Reshaping a minibinder against a protein arginine phosphatase

The target is a low molecular weight protein arginine phosphatase from an unclassified Bacillota bacterium, possibly one domain of a longer protein.

Target sequence: MKKIIFVCTGNTCRSPMAEKLGEKIAGEKGYEAFFLSRGISVFMAEPAHQNAIKALELYDLNLKEHIAKSFDIIDAQGKVVILTMTLKHKTHLLQQFPSLKGSVFGIKEYVGEYGDIVDPYGMQLDEYYACAEQLCSIIHKIIDKLKEDSK

Starting design, a 92-residue minibinder: SKRRRIRRLIRLAIEFARQYLKDHGIDDDEDNRILDYFEDRLKRYADVKGIDNDEQLRELLAKLVNAFAALTDVDDKDEFLDKMLKYVKENQ

Predicted structure:
Amino acid sequence: MKKIIFVCTGNTCRSPMAEKLGEKIAGEKGYEAFFLSRGISVFMAEPAHQNAIKALELYDLNLKEHIAKSFDIIDAQGKVVILTMTLKHKTHLLQQFPSLKGSVFGIKEYVGEYGDIVDPYGMQLDEYYACAEQLCSIIHKIIDKLKEDSK
Amino acid sequence: SKRRRIRRLIRLAIEFARQYLKDHGIDDDEDNRILDYFEDRLKRYADVKGIDNDEQLRELLAKLVNAFAALTDVDDKDEFLDKMLKYVKENQ
Repeated sequence: MKKIIFVCTGNTCRSPMAEKLGEKIAGEKGYEAFFLSRGISVFMAEPAHQNAIKALELYDLNLKEHIAKSFDIIDAQGKVVILTMTLKHKTHLLQQFPSLKGSVFGIKEYVGEYGDIVDPYGMQLDEYYACAEQLCSIIHKIIDKLKEDSK
Repeated sequence: SKRRRIRRLIRLAIEFARQYLKDHGIDDDEDNRILDYFEDRLKRYADVKGIDNDEQLRELLAKLVNAFAALTDVDDKDEFLDKMLKYVKENQ
């Protein structure tokens, strides 16, 4: 069973939302995978940002149990696809762990699109809603691609 | 207070990192928001852990340097940390 790992900086905003949306959307599409999220730079175990929790309530998803966790090479054991919120995140992971080449992609890059998922940290709730909507749209495309590739 | 001192020294460390970005042409809105994020998280970490001395501060700023290297092409993290500590000491 494949692991899908979403990565952002702190694992409190973008990647936790992507993880839960990924689980939901994959379940709806009948795609079996493990979904995880990690941060490049996590200073302490802490919950998801309140606005991320609130944004996912619109999708009937509960992010209250999320605890931020740093990416470690042990997370990439087995069949893995690592999807980073930005191309800078991708570059950093490959510099630290060159063996991950071929397993790490920018999340928009993975579906043939341009750009990054903008960090909503420090912005208002509306930006978190917009981020969740953008992630939801992209994740539908990601799961469709994963299903097609597994045929 | 010791808490206020440590938080001020963290701000100075972030100033050093922000100037480094400017000096290397890596000064965009995303990078500056990430440094704002690092400042906030380090101050919270220091408060929670009760950091109040220079040895503890050095360890904390080593975490910052590791996080900052994720954004930039810093070649020698130990040298960068030493320069950051010098800047913080000289400007406190």

The site consists mostly of target loops, around Thr9, from Ile40 to Glu46 and from Val118 to Met123, with a helix alongside carrying Lys88, His89 and His92. The binder meets it with its second and third helices.

All structures and outcomes here come from computation, with nothing measured in an assay. Each trial mutates the running best, initially the starting design, and is compared with it.

Trial 1. Is the Y37T, F38E variant predicted to be a stronger binder?

Result: No, a weaker one. In the binder's second helix, Tyr37 lies against target Gly10 and Tyr121, and Phe38 against target Thr9, Ser41 and Phe43. The variant has no reliable placement. Removing both rings and putting a charge into a packed spot plausibly costs the fit.

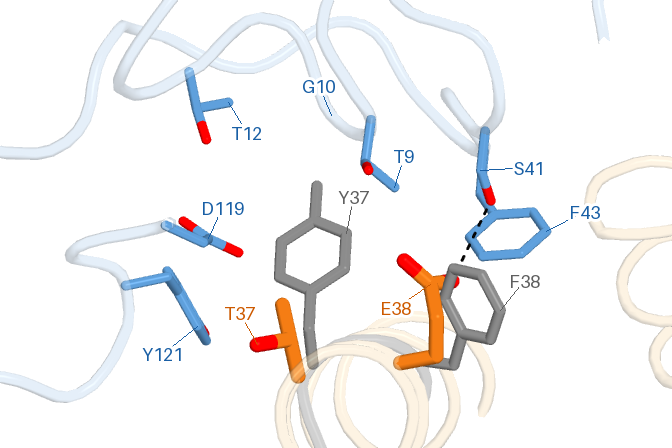
Y37T and F38E near target Thr9, Phe43 and Tyr121, with old side chains gray, new ones orange and target residues blue. The close-ups each come from a single predicted structure, whose polar contacts are dashed; a bond that most other predictions lack is treated as absent in the text.

Trial 2. True or false: E30K with F38Y weakens predicted binding.

Result: True, it becomes weaker. Binder Glu30 forms a salt bridge with target Arg14, which lysine would repel, while tyrosine adds a hydroxyl to the packed ring at binder position 38. Either could be responsible, and the variant's position is too uncertain to tell.

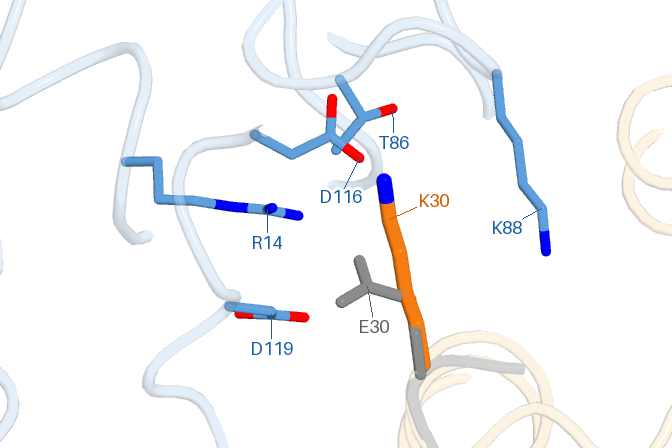
E30K, laid onto the earlier design's pose, with target Arg14, Lys88 and Asp119.

Trial 3. Does modelled binding survive Y37L and L42F intact?

Result: No, it weakens. The binder loses its ring beside target Tyr121 and gains one where its Leu42 rests on target Phe43. Crowding there is possible, but no dependable arrangement emerges to confirm it.

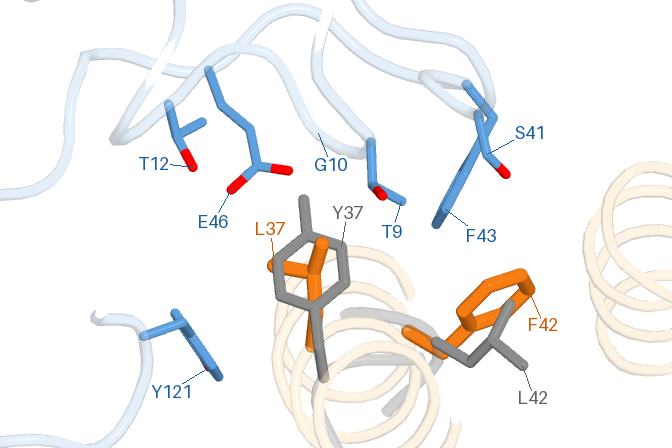
Y37L and L42F with target Gly10, Phe43 and Tyr121.

Trial 4. Is any binding benefit expected from D31Q and A70H?

Result: None, and the predicted loss is large. Binder Asp31 pairs with target Lys88, and Ala70, in the binder's third helix, sits against target His92. Glutamine drops the charge, and histidine may be too bulky for alanine's place. The variant finds no convincing pose.

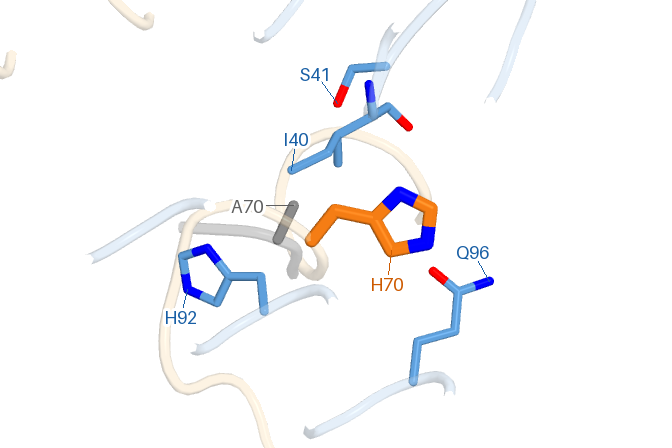
A70H with target Ile40, His92 and Gln96.

Trial 5. After R33F and R41Y, does the binder hold the target more or less avidly in the model?

Result: Much less avidly. Binder Arg33 leans on target Met123, while binder Arg41 lies on target Phe43 and forms a salt bridge with Glu46. Rigid rings may fit poorly where flexible chains did, though the resulting complex is too uncertain to show it.

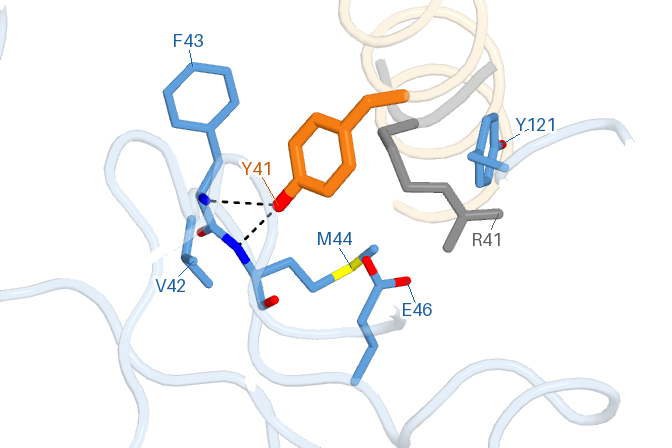
R41Y with target Phe43, Glu46 and Tyr121.

Trial 6. Does Y37V with R41K give a stronger predicted binder?

Result: No, it binds about as well. Binder Val37 keeps target Tyr121 but loses Gly10. Binder Lys41 preserves arginine's contacts, reaches target Tyr121 and hydrogen bonds to Thr12, while binder Arg33 gains hydrogen bonds to the target backbone. These gains may offset the missing ring.

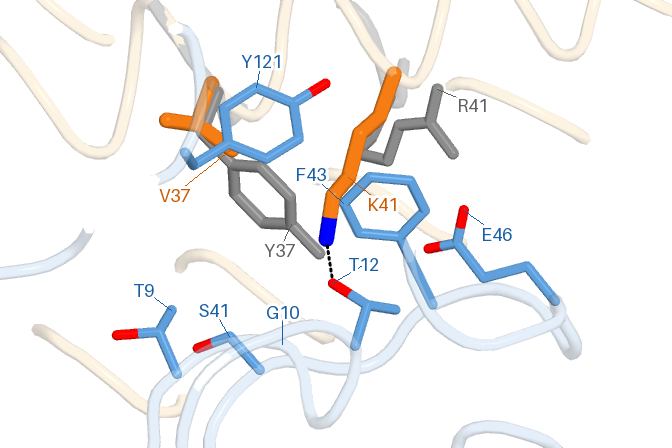
R41K and Y37V with target Thr12, Glu46 and Tyr121.

Trial 7. True or false: R33S with R44V makes for a weaker binder in the model.

Result: False; predicted binding barely shifts. Binder Ser33 gives up target Met123, and binder Val44 only grazes target Met44, which arginine lay against. New contacts from binder Glu30 to target Lys88 and binder Leu71 to target His92 may compensate. Neither arginine looks essential here.

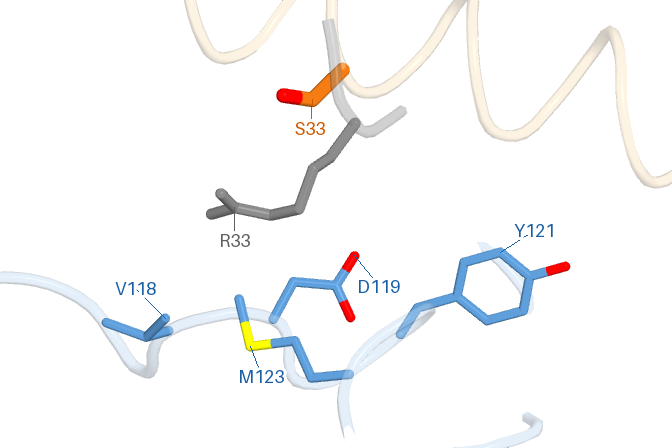
R33S with target Asp119, Tyr121 and Met123.

Trial 8. Is binding expected to come through R41K and A70G intact?

Result: Yes, essentially unchanged. Binder Lys41, also long and positive, matches arginine's contacts with target Phe43 and Glu46. Binder Gly70 nearly loses touch with target His92, suggesting that alanine's methyl group contributes little.

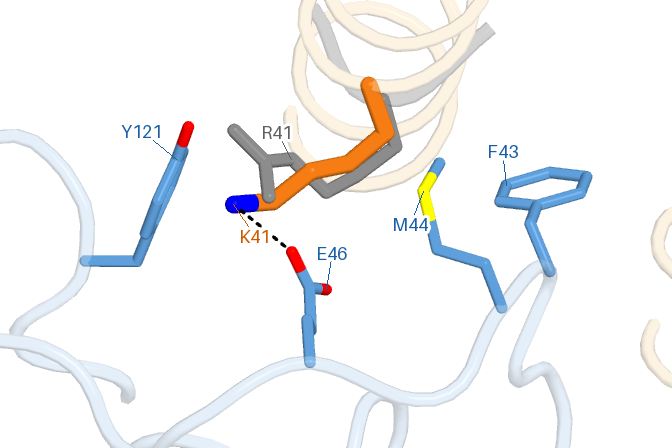
R41K with target Phe43 and Glu46.

Trial 9. Any predicted benefit from I34L and R41A?

Result: Yes, a large one. Binder Ile34 only brushes target Thr9, whereas leucine, branching farther out, settles against it. Binder Ala41 gives up the salt bridge to target Glu46 but still meets Phe43. Binder Arg33 and Tyr37 gain hydrogen bonds to the backbone of target Asp119 and Ser41 respectively, and binder Asp40 packs against target Tyr121. The helix may seat better, though the credit cannot be divided. Both mutations enter the running best.

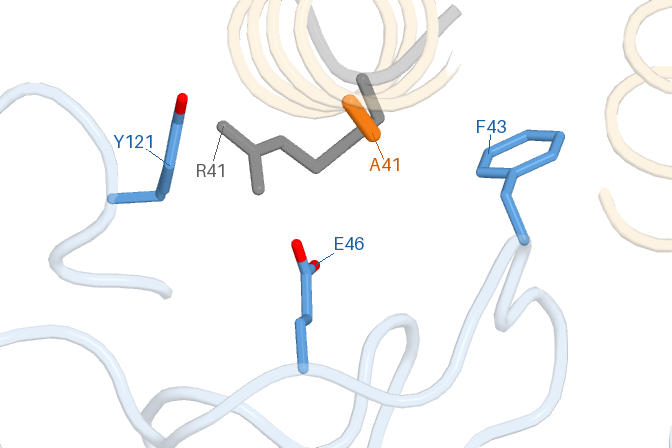
R41A with target Phe43, Glu46 and Tyr121.

Trial 10. With D31N and Y45R, is the modelled grip tighter or looser?

Result: Tighter, it seems. Binder Asn31 forfeits the salt bridge to target Lys88. Binder Tyr45 rests on target Phe43 and Met44; arginine leaves Met44 but stays on Phe43 and hydrogen bonds to its backbone. That bond may help, although both backbone bonds from trial 9 disappear, as does binder Phe38's contact with target Ser41, so contacts explain the gain poorly. Both mutations carry forward.

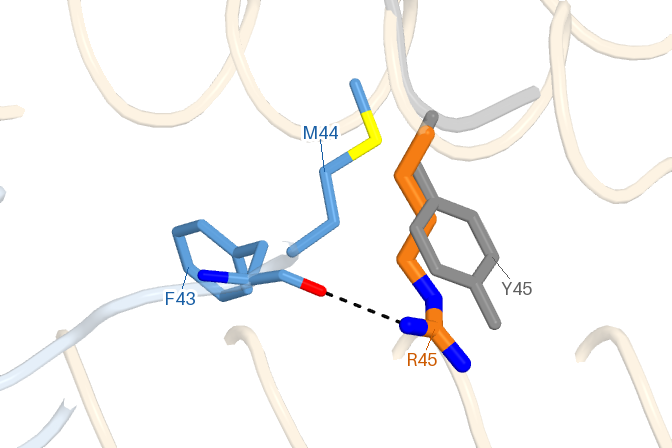
Y45R with target Phe43 and Met44.

Trial 11. Is the N31D, R44H variant expected to bind more strongly?

Result: No, far more weakly. Binder position 31, at the fringe of target Lys88, regains its original aspartate. Binder Arg44 now forms a salt bridge with target Glu46, which a shorter, mostly neutral histidine is unlikely to maintain. That bridge may matter more with binder Arg41 gone, but the variant cannot be placed reliably and neither mutation is isolated.

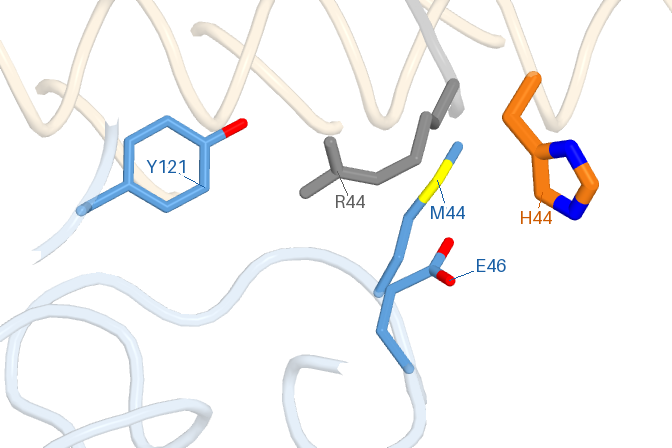
R44H with target Met44, Glu46 and Tyr121.

Trial 12. True or false: F38P lowers predicted affinity.

Result: True, and sharply. Binder Phe38 bridges target Thr9 and Phe43. Proline removes that ring and lacks the backbone NH that a helix needs, so both packing and helix shape probably suffer. No credible pose remains.

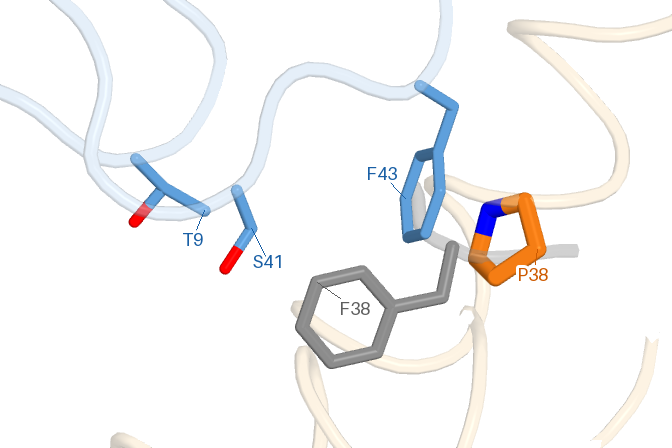
F38P, laid onto the earlier design's pose, with target Thr9, Ser41 and Phe43.

Trial 13. Does computed binding survive L64M and L71E?

Result: Yes, and it improves. In the binder's third helix, Leu64 hardly reaches target Phe43, but the longer methionine packs against it, while binder Ala67 loses that contact. Binder Glu71 trades leucine's packing on target Lys88 for a backbone hydrogen bond to it, also meeting His89 and hydrogen bonding to Thr9. Binder Arg33 and Tyr37 bond to the target backbone again. Both mutations are kept.

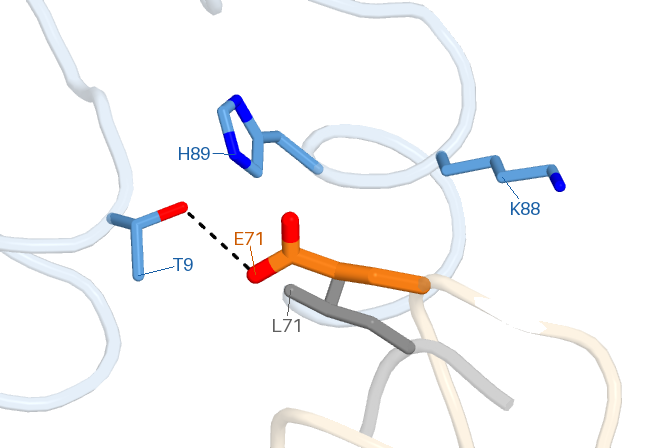
L71E with target Thr9, Lys88 and His89.

Trial 14. Does the model see any benefit in K63E?

Result: None; it is a liability. Binder Lys63 lies along target Ser41 and Phe43 and hydrogen bonds to the backbone of Val42. Glutamate keeps only Phe43, presumably because it cannot donate that bond. Binder Met64 also slips off target Phe43, binder Phe38 leaves target Thr9, and binder Glu30 ends up near the like charge of target Asp116.

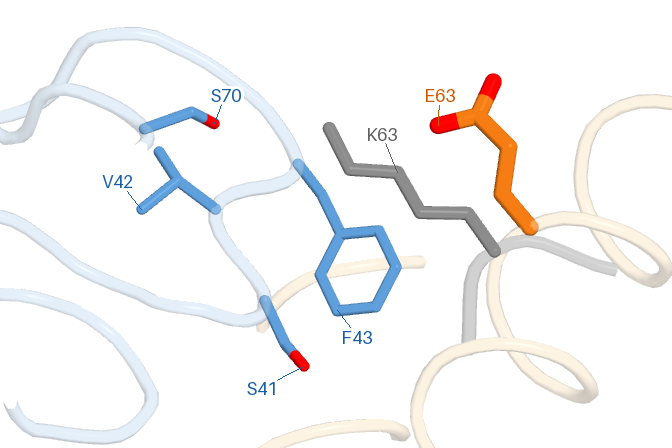
K63E with target Ser41, Val42 and Phe43.

Trial 15. After E71L, is the binder predicted to bind more or less avidly?

Result: More avidly. Binder Leu71 loses glutamate's hydrogen bond to target Thr9, keeps the backbone bond to Lys88, and nestles against Ile40, Lys88 and His89. Binder Ala67 gains target Ile40, and binder Phe38 regains target Ser41. This spot appears to prefer a nonpolar side chain, and the reversion stays. Only L64M now separates this design from that of trial 10, so methionine probably drove the gain in trial 13.

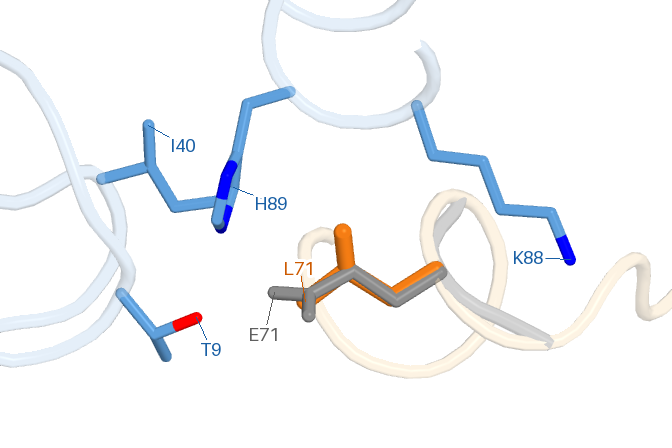
E71L with target Ile40, Lys88 and His89.

Trial 16. Is the V48M variant a stronger binder in the model?

Result: No, about the same. Valine and methionine at binder position 48 both rest on target Met44, so the extra length seems to buy little, even though binder Arg33 gains a bond to the backbone of target Asp119. Valine stays.

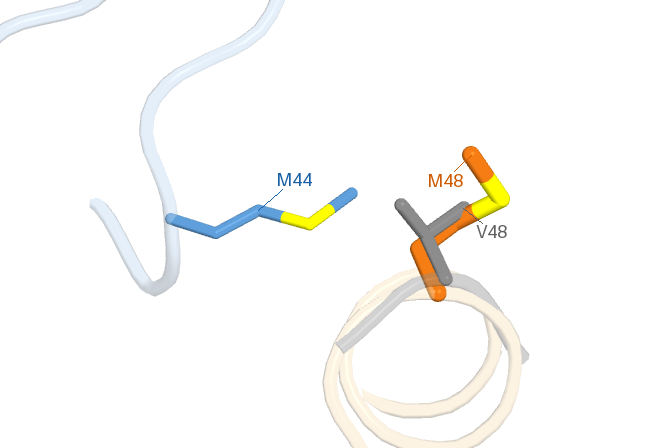
V48M with target Met44.

The overall best is the design from trial 15, carrying D31N, I34L, R41A, Y45R and L64M. Its interface is modelled with confidence, and it is predicted to bind far better than the starting design.

Final design: SKRRRIRRLIRLAIEFARQYLKDHGIDDDENNRLLDYFEDALKRRADVKGIDNDEQLRELLAKMVNAFAALTDVDDKDEFLDKMLKYVKENQ

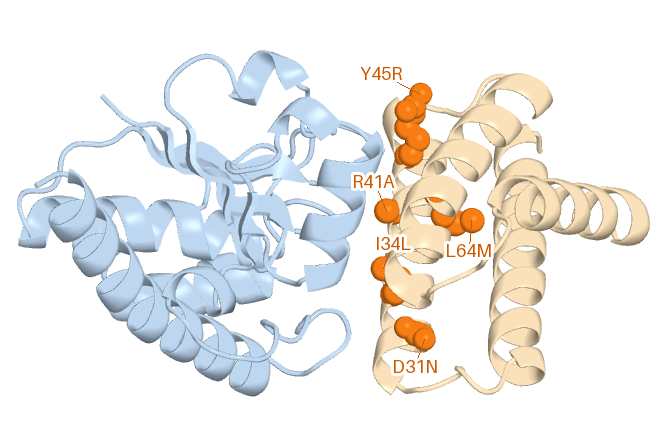
The final complex, with the target pale blue, the binder pale orange and side chains that differ from the start as orange spheres.

What does this target want? The predictions favor surrounding target Phe43 with binder Phe38, Ala41, Leu42 and Met64, flanked by long hydrogen bond donors, Arg45 and Lys63, that reach the same loop's backbone. They favor nonpolar Leu71 against target Ile40, Lys88 and His89, and leucine at binder position 34, though only as tested alongside Ala41. Binder Tyr37 and Asp40 engage target Tyr121, and binder Arg44 pairs with target Glu46. The original salt bridges from binder positions 31 and 41 appear dispensable.

The predictions argue against proline at binder position 38 and glutamate at 63 or 71. More tentatively, since these come from paired mutations, they discourage any other replacement tried for Phe38, new rings at binder positions 33, 41, 42, 44 and 70, and a positive charge facing target Arg14.